# Reading a nanobody interface on PilZ

An arginine on a loop, beside strands rich in leucine, marks this site on the pilus assembly protein PilZ from Sulfitobacter. Its side chain offers a partner both a positive charge and a hydrocarbon stalk to rest against.

The target sequence: MATEHDGTPTPPEVSENATESARLPRTALLGVFGSSAAPSALILLPRGDTQTVSVGDTVAGGRVEAIGDDRVVLSRMGRQQILRLPAG

The starting binder, a nanobody: EVQLVESGGGLVQPGGSLTLSCAASGFTFSSSLMAWYRQAPGKKRELVAGVLSNGGTIYMDSVKGRFTISRDNAKNSVYLQMNSLRAEDTAVYYCAAYTYGDDFDILDYWGQGTLVTVSS

Modelled complex:
């Protein structure tokens, strides 16, 4: 087996600085509703409950920053997280 | 293998009724959130109704009072009774299941859809 090695070290700071992107545990976007000026979203929560949210609400420990046609942007502990409608 | 198989679609007059059925297999049905989505031509897929594992129900405003979602855990089936149908209800209707994977994952499963056409 031939092994190719270009001799360039992997920078350790990239690996250590990789976003500690905490996925929202057991959370999903079920649907987006309302007008483009006043959208709402339905979120499945970890224990199986649901919550309807608007921009500015808190859900699953994050603040809702934006609601698009197929996604919700949350800010949580200084990081953005995106919940997307499934593609199927 | 997970399967969701919809049935019951068809052509119906405005004001009419249809019952959609979805038979599920290959996952733990009783602990899943089951839902109906629809997609009309030129529009995004949208949630219509959902039923939680505990039996709680969710409806989009435009179908409240006209549509009823229900589940039968013994038959691994979910139903959508659609009454007082309108032309704007014309769409392909999809059965969906949300179930839990390992750790942080929610897994989603989708059927192939059944066409409902409301037309005079």
């Amino acid at each position: 087996m031939a092994t190719e090695h270009d001799g360039t070290p992997t920078p350790p700071e990239v690996s250590e600085n990789a976003t500690e992107s905490a996925r929202l545990p057991r959370t999903a976007l079920l649907g987006v509703f309302g007008s483009s000026a006043a959208p709402s979203a339905l979120i499945l929560l970890p224990r199986g409950d649901t919550q309807t949210v608007s921009v500015g609400d808190t859900v699953a420990g994050g603040r809702v920053e934006a609601i698009g046609d197929d996604r919700v942007v949350l800010s949580r502990m200084g990081r953005q997280q995106i919940l997307r409608l499934p593609a199927g | 293998e997970v399967q969701l198989v919809e049935s019951g679609g068809g052509l119906v007059q405005p004001g009419g009724s249809l019952t959609l059925s979805c038979a599920a297999s290959g996952f733990t049905f009783s602990s899943s959130l089951m839902a109906w989505y629809r997609q009309a031509p030129g529009k995004k897929r949208e949630l219509v109704a959902g039923v939680l594992s505990n039996g709680g129900t969710i409806y989009m405003d435009s179908v409240k009072g006209r549509f009823t979602i229900s589940r039968d855990n013994a038959k691994n089936s979910v139903y959508l009774q659609m009454n007082s149908l309108r032309a704007e209800d014309t769409a392909v209707y999809y059965c969906a299941a949300y179930t839990y994977g390992d750790d942080f994952d929610i897994l989603d499963y989708w059927g192939q859809g059944t066409l409902v056409t409301v037309s005079s």

Every structure and effect described here is a computer prediction, unconfirmed by experiment. Residues are numbered sequentially along each chain, not by an antibody scheme. Each step mutates the best binder so far, called the working design, and is compared with it.

## CDR3 beside the target's tail

What happens when D108→I puts a hydrophobic side chain in the binder's third variable loop, CDR3? The mutation is computed to be unfavorable. Aspartate and isoleucine both lie against target P86, so the contacts leave the loss unexplained.

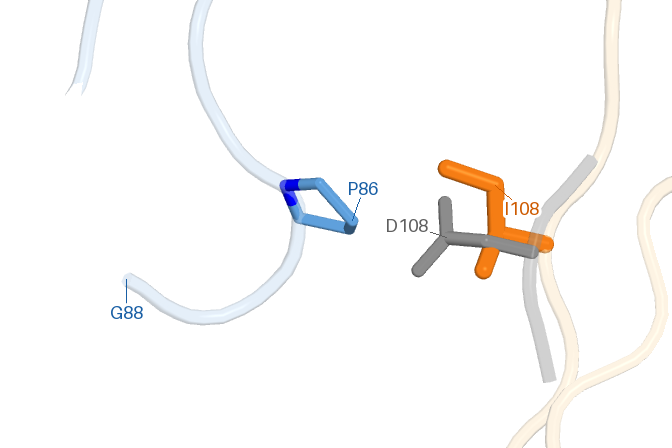
D108→I beside target P86 and G88, with the old side chain gray, the new one orange and target residues blue. Throughout, dashed lines are the polar contacts of just the one model drawn; only those that persist from model to model count as bonds in the text.

How does D108→P fare at the same spot? It too is computed to be unfavorable, and D108 stays. The contact with target P86 again survives. Aspartate's charge may matter, although proline also restricts the backbone.

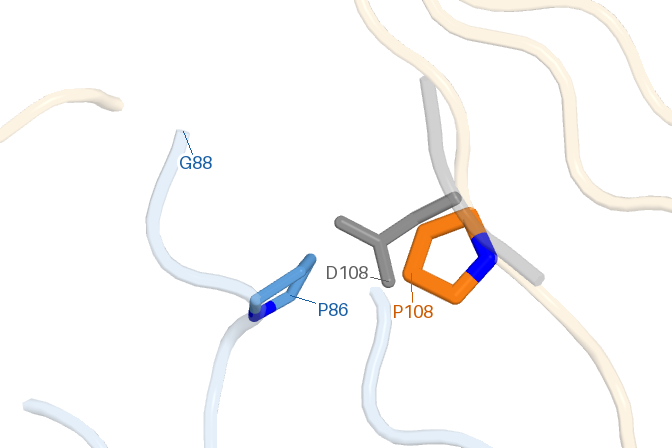
D108→P with target P86 and G88.

## The arginine loop and its neighboring strands

What follows from F104→G and D105→E together in CDR3? The computed effect is neutral, and neither is kept. Binder F104 rests on target R23 and P25 and hydrogen-bonds to R26, backbone to backbone, while binder D105 forms a salt bridge with target R23. Their replacements only graze target R26, which suggests those interactions are dispensable.

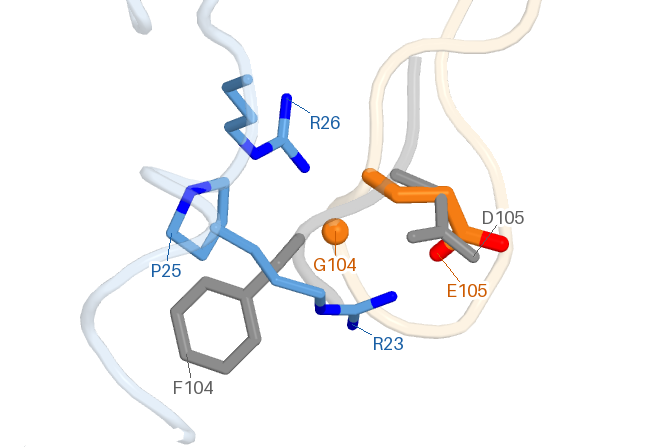
F104→G and D105→E with target R23, P25 and R26.

What about L33→F in CDR1, with Y98→A and D105→Y in CDR3? This step is computed to be strongly unfavorable. Beforehand, binder L33 brushes target L30, L44 and T50, and binder Y98 lies against target L30 and P86. Afterward, the binder cannot be placed reliably. Losing the tyrosine ring is a plausible cause, but the mutations are not separated.

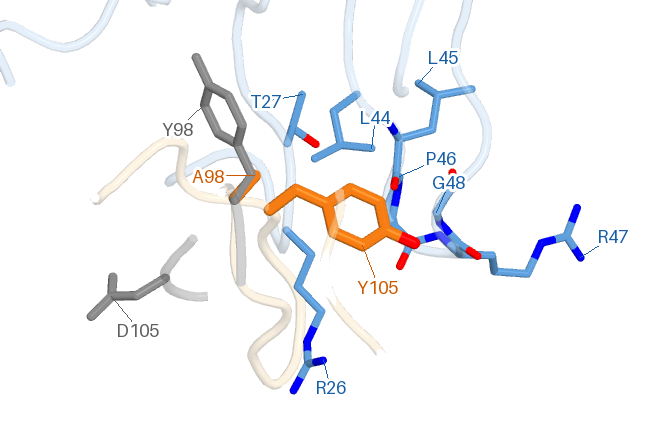
D105→Y and Y98→A laid onto the earlier design's pose, near target R26, T27 and L44 through G48.

How does CDR3 take Y98→G, D103→T and F104→Y? The computed result is strongly unfavorable. No dependable arrangement emerges, so the new contacts are unknown. Like the previous step, this one removes the ring spanning target L30 and P86, which adds to the suspicion that binder Y98 matters.

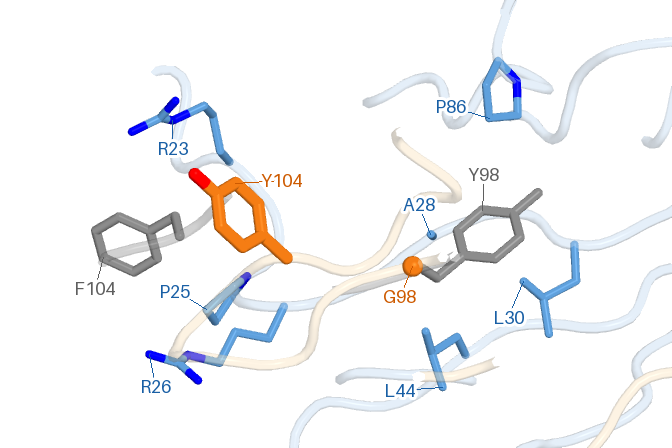
F104→Y and Y98→G laid onto the earlier design's pose, near target residues including R23, R26, L30 and P86.

What if L33→T accompanies I106→G? The pair is computed to be strongly unfavorable. Binder I106, in CDR3, nestles against target R26, T27, A28 and L44, whereas the variant's position is uncertain. Glycine probably leaves that surface uncovered, though the CDR1 mutation may contribute.

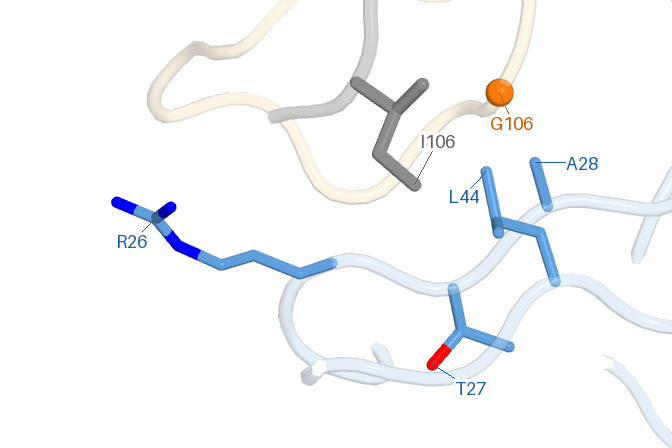
I106→G laid onto the earlier design's pose, with target R26, T27, A28 and L44.

What does I106→M do alone? It is computed to be unfavorable. Methionine still reaches target R26, A28 and L44 but loses T27. Its flexible, unbranched chain may fit this surface less snugly.

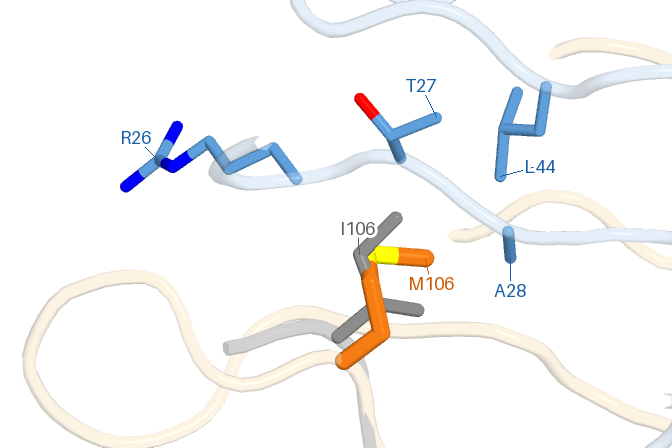
I106→M with target R26, T27, A28 and L44.

Does D103→S, earlier in CDR3, make a difference? It is computed to be favorable and enters the working design. Both side chains only skim target R26, so the contacts do not explain the gain. Shedding a negative charge from this acidic binder loop may help.

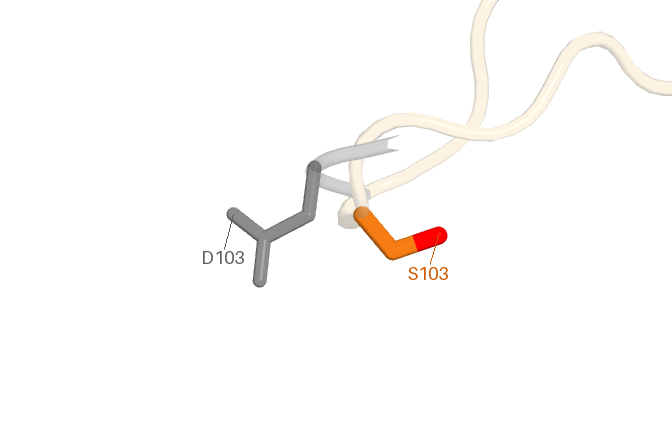
D103→S, with no target residue close enough to be drawn.

How does the site respond to I106→N? The computed effect is strongly unfavorable. Isoleucine's seat on target R26, T27, A28 and L44 gives way to a complex with no reliable geometry. Asparagine is similar in size, so its polar amide is probably a poor partner for the target's nonpolar A28 and L44.

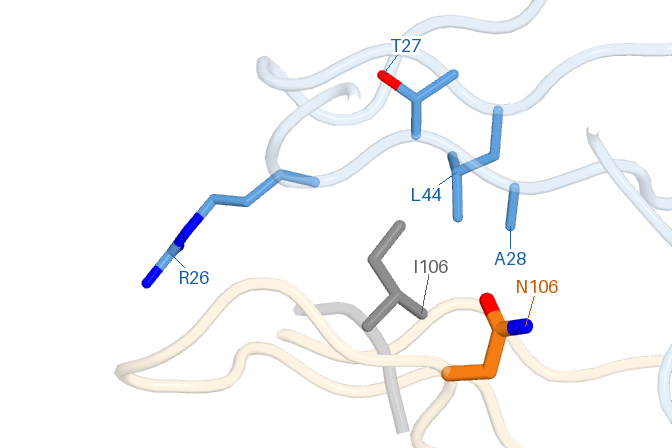
I106→N laid onto the earlier design's pose, with target R26, T27, A28 and L44.

What comes of trading a ring for an amide with F104→Q? The step is computed to be neutral, and F104 remains. Glutamine gives up target P25 but keeps the backbone hydrogen bond with target R26, while binder Y100 loses its bond to the backbone of target P46. The ring at 104 again appears optional.

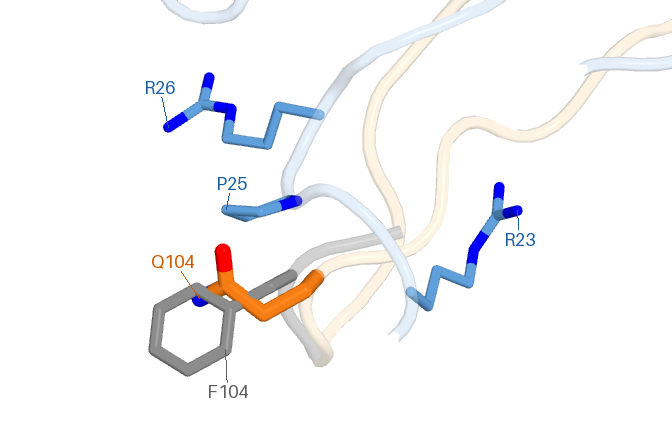
F104→Q with target R23, P25 and R26.

## CDR2 against the strands

What happens when L52→F enlarges a CDR2 side chain? It is computed to be strongly unfavorable. Leucine only brushes target G48 and T50, whereas phenylalanine presses on T50, and binder L33 gains target L30. However, binder I58 loses target T50, and binder R45 loses its hydrogen bond to the backbone of target A87. The ring may displace its neighbor and shift the interface.

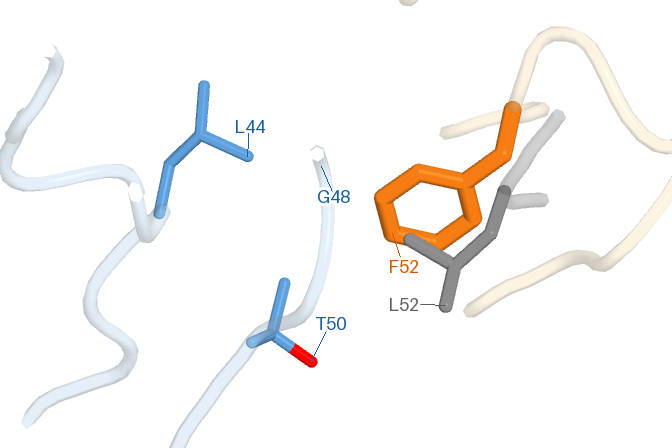
L52→F with target L44, G48 and T50.

## CDR3 across the target's loops

How do S53→A, D105→E and I106→V fare together? They are computed to be favorable, and all join the working design. Binder position 53, in CDR2, has no lasting target contact either way. Glutamate gives up the salt bridge to target R23, and valine keeps isoleucine's partners. Binder Y100 gains contact with target P46 and a hydrogen bond to the backbone of target L45. This step alone cannot assign the credit.

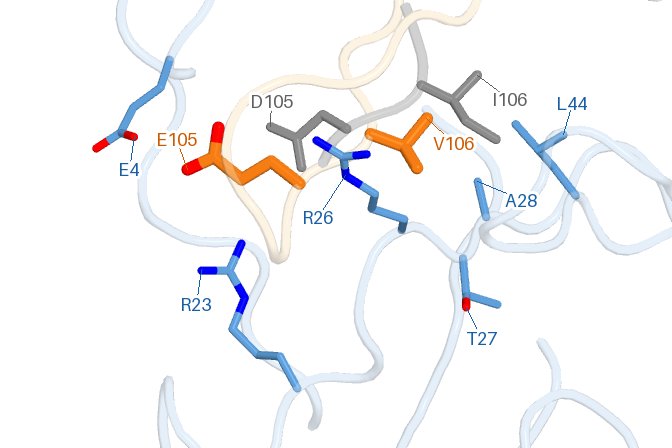
I106→V and D105→E among target residues including R23, R26, A28 and L44.

What do Y100→R and S103→L bring to CDR3? Their computed effect is unfavorable. Tyrosine lies against target R26, P46 and G48 and hydrogen-bonds to the target backbone at L45, P46 and G48. Arginine retains only target R26, where the like charges probably repel. Leucine, like serine, hardly meets the target. Binder F104 gains target R23 but loses its backbone bond with R26.

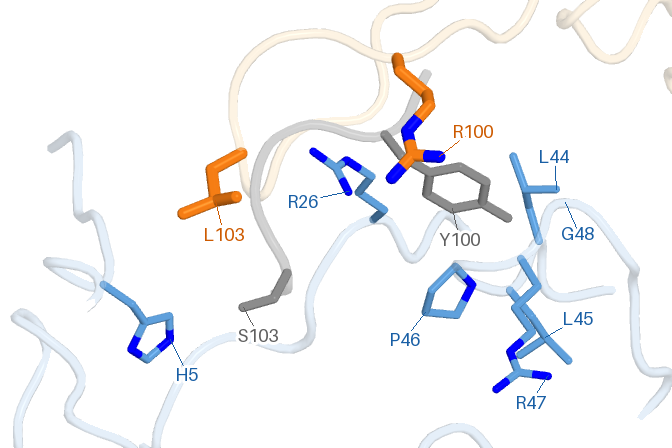
Y100→R and S103→L near target H5, R26 and L44 through G48.

What if D102→W and D108→Q replace two CDR3 acids? The combination is computed to be strongly unfavorable. Position 102 loses its faint touch on target R26, and position 108 keeps target P86 but loses a backbone hydrogen bond to target H5. Although the binder gains packing on target L30 and A28, its R45 and Y98 let go of target P86, and its Y100 leaves target P46. Either mutation could drive this rearrangement.

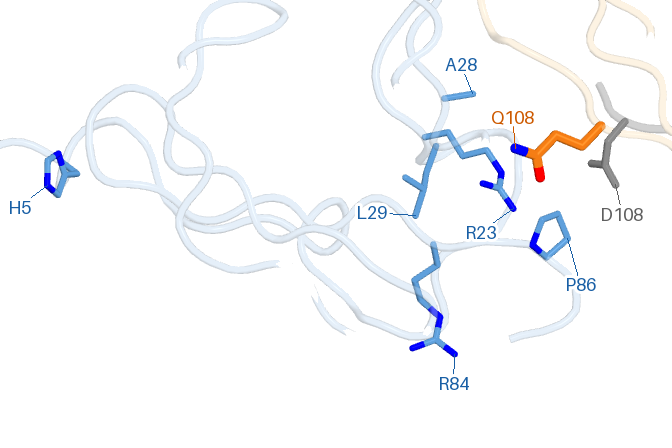
D108→Q among target residues including H5, R84 and P86.

What does the reversal V106→I show? It is computed to be unfavorable, so valine stays. Both side chains touch target R26, T27, A28 and L44, but with isoleucine, binder F104 loses its backbone bond to target R26. This isolates a predicted preference for valine over isoleucine in this design, perhaps through how the loop sits.

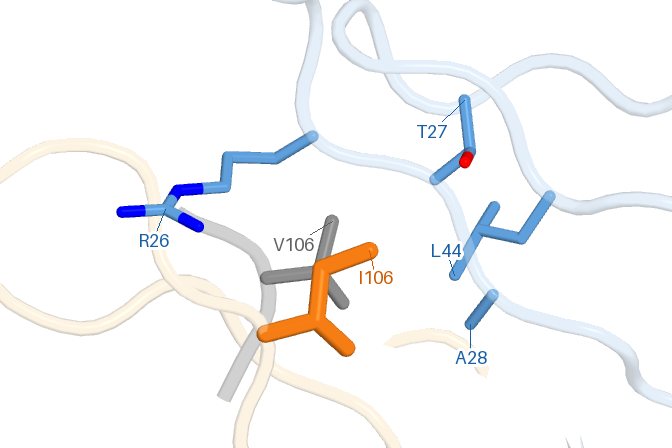
V106→I with target R26, T27, A28 and L44.

How do Y100→R and S103→L behave when F104→P joins them? The trio is computed to be unfavorable. Proline preserves the contact with target P25 and the backbone bond with target R26, and position 103 stays marginal. Arginine bonds to the backbone of target P46 but loses tyrosine's bonds to L45 and G48. Its charge again sits near target R26, a likely liability.

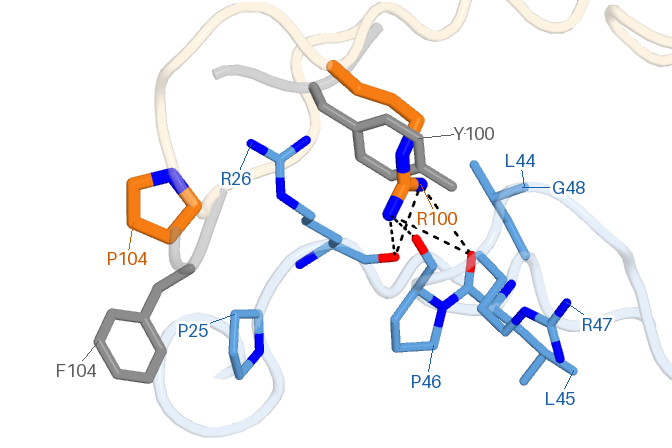
Y100→R and F104→P near target P25, R26 and L44 through G48.

What results from S103→K with V106→Y? The pair is computed to be favorable and is kept. Lysine only grazes target E20 and R26. Tyrosine holds valine's partners, adds target L45 and hydrogen-bonds to the target backbone at L45 and P46, as binder Y100 relinquishes those bonds and its packing on P46. Binder L33 gains target L44, and binder Y98 gains target A28 and L44. The contacts point toward tyrosine, but lysine's share is not isolated.

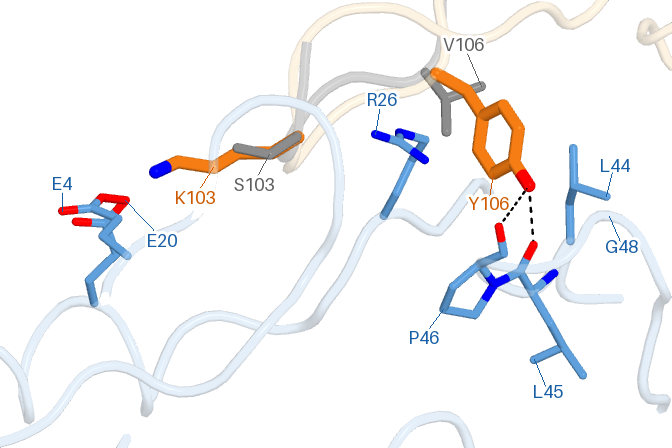
V106→Y and S103→K, with the old binder laid onto the new pose, near target residues including E20, R26, L45 and P46.

## The interface as a whole

This working design is the best overall, carrying S53→A, D103→K, D105→E and I106→Y relative to the start. It is computed to be far more favorable than the starting nanobody, with a confidently predicted interface.

Its sequence: EVQLVESGGGLVQPGGSLTLSCAASGFTFSSSLMAWYRQAPGKKRELVAGVLANGGTIYMDSVKGRFTISRDNAKNSVYLQMNSLRAEDTAVYYCAAYTYGDKFEYLDYWGQGTLVTVSS

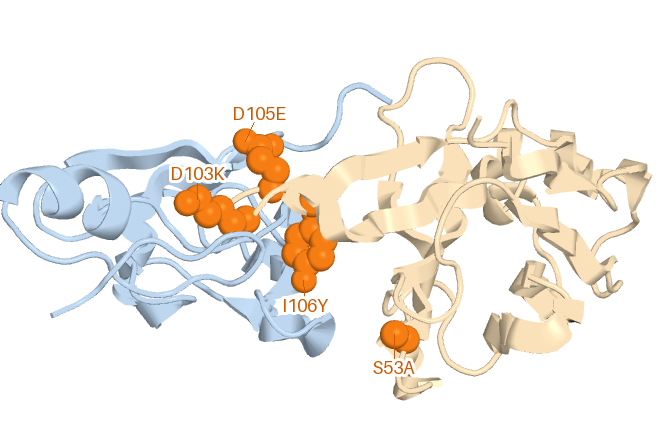
The whole final complex, with the target pale blue, the binder pale orange and side chains that differ from the start as orange spheres.

The predictions favor a binder that covers target A28, L30 and L44 with nonpolar surface and hydrogen-bonds to the target backbone at L45 and P46. Binder position 106 is central: valine suits it, and tyrosine, tested alongside K103, does both jobs. Tyrosines at binder 98 and 100 also appear valuable, though that evidence comes from combined mutations.

Around this core, the modelled binder uses Y37 and R45 to bond to the target backbone, K44 to pair with target D69, M60 to cover target F33 and W110 to cover target P86. These framework positions are untested. The binder's ring at 104 and salt bridge at 105 seem dispensable.

The predictions also favor keeping binder L52 and D108, and serine over aspartate at 103. They argue against phenylalanine at 52, asparagine or methionine at 106, stripping the side chain from 98 or 106, and a positive charge at 100 beside target R26.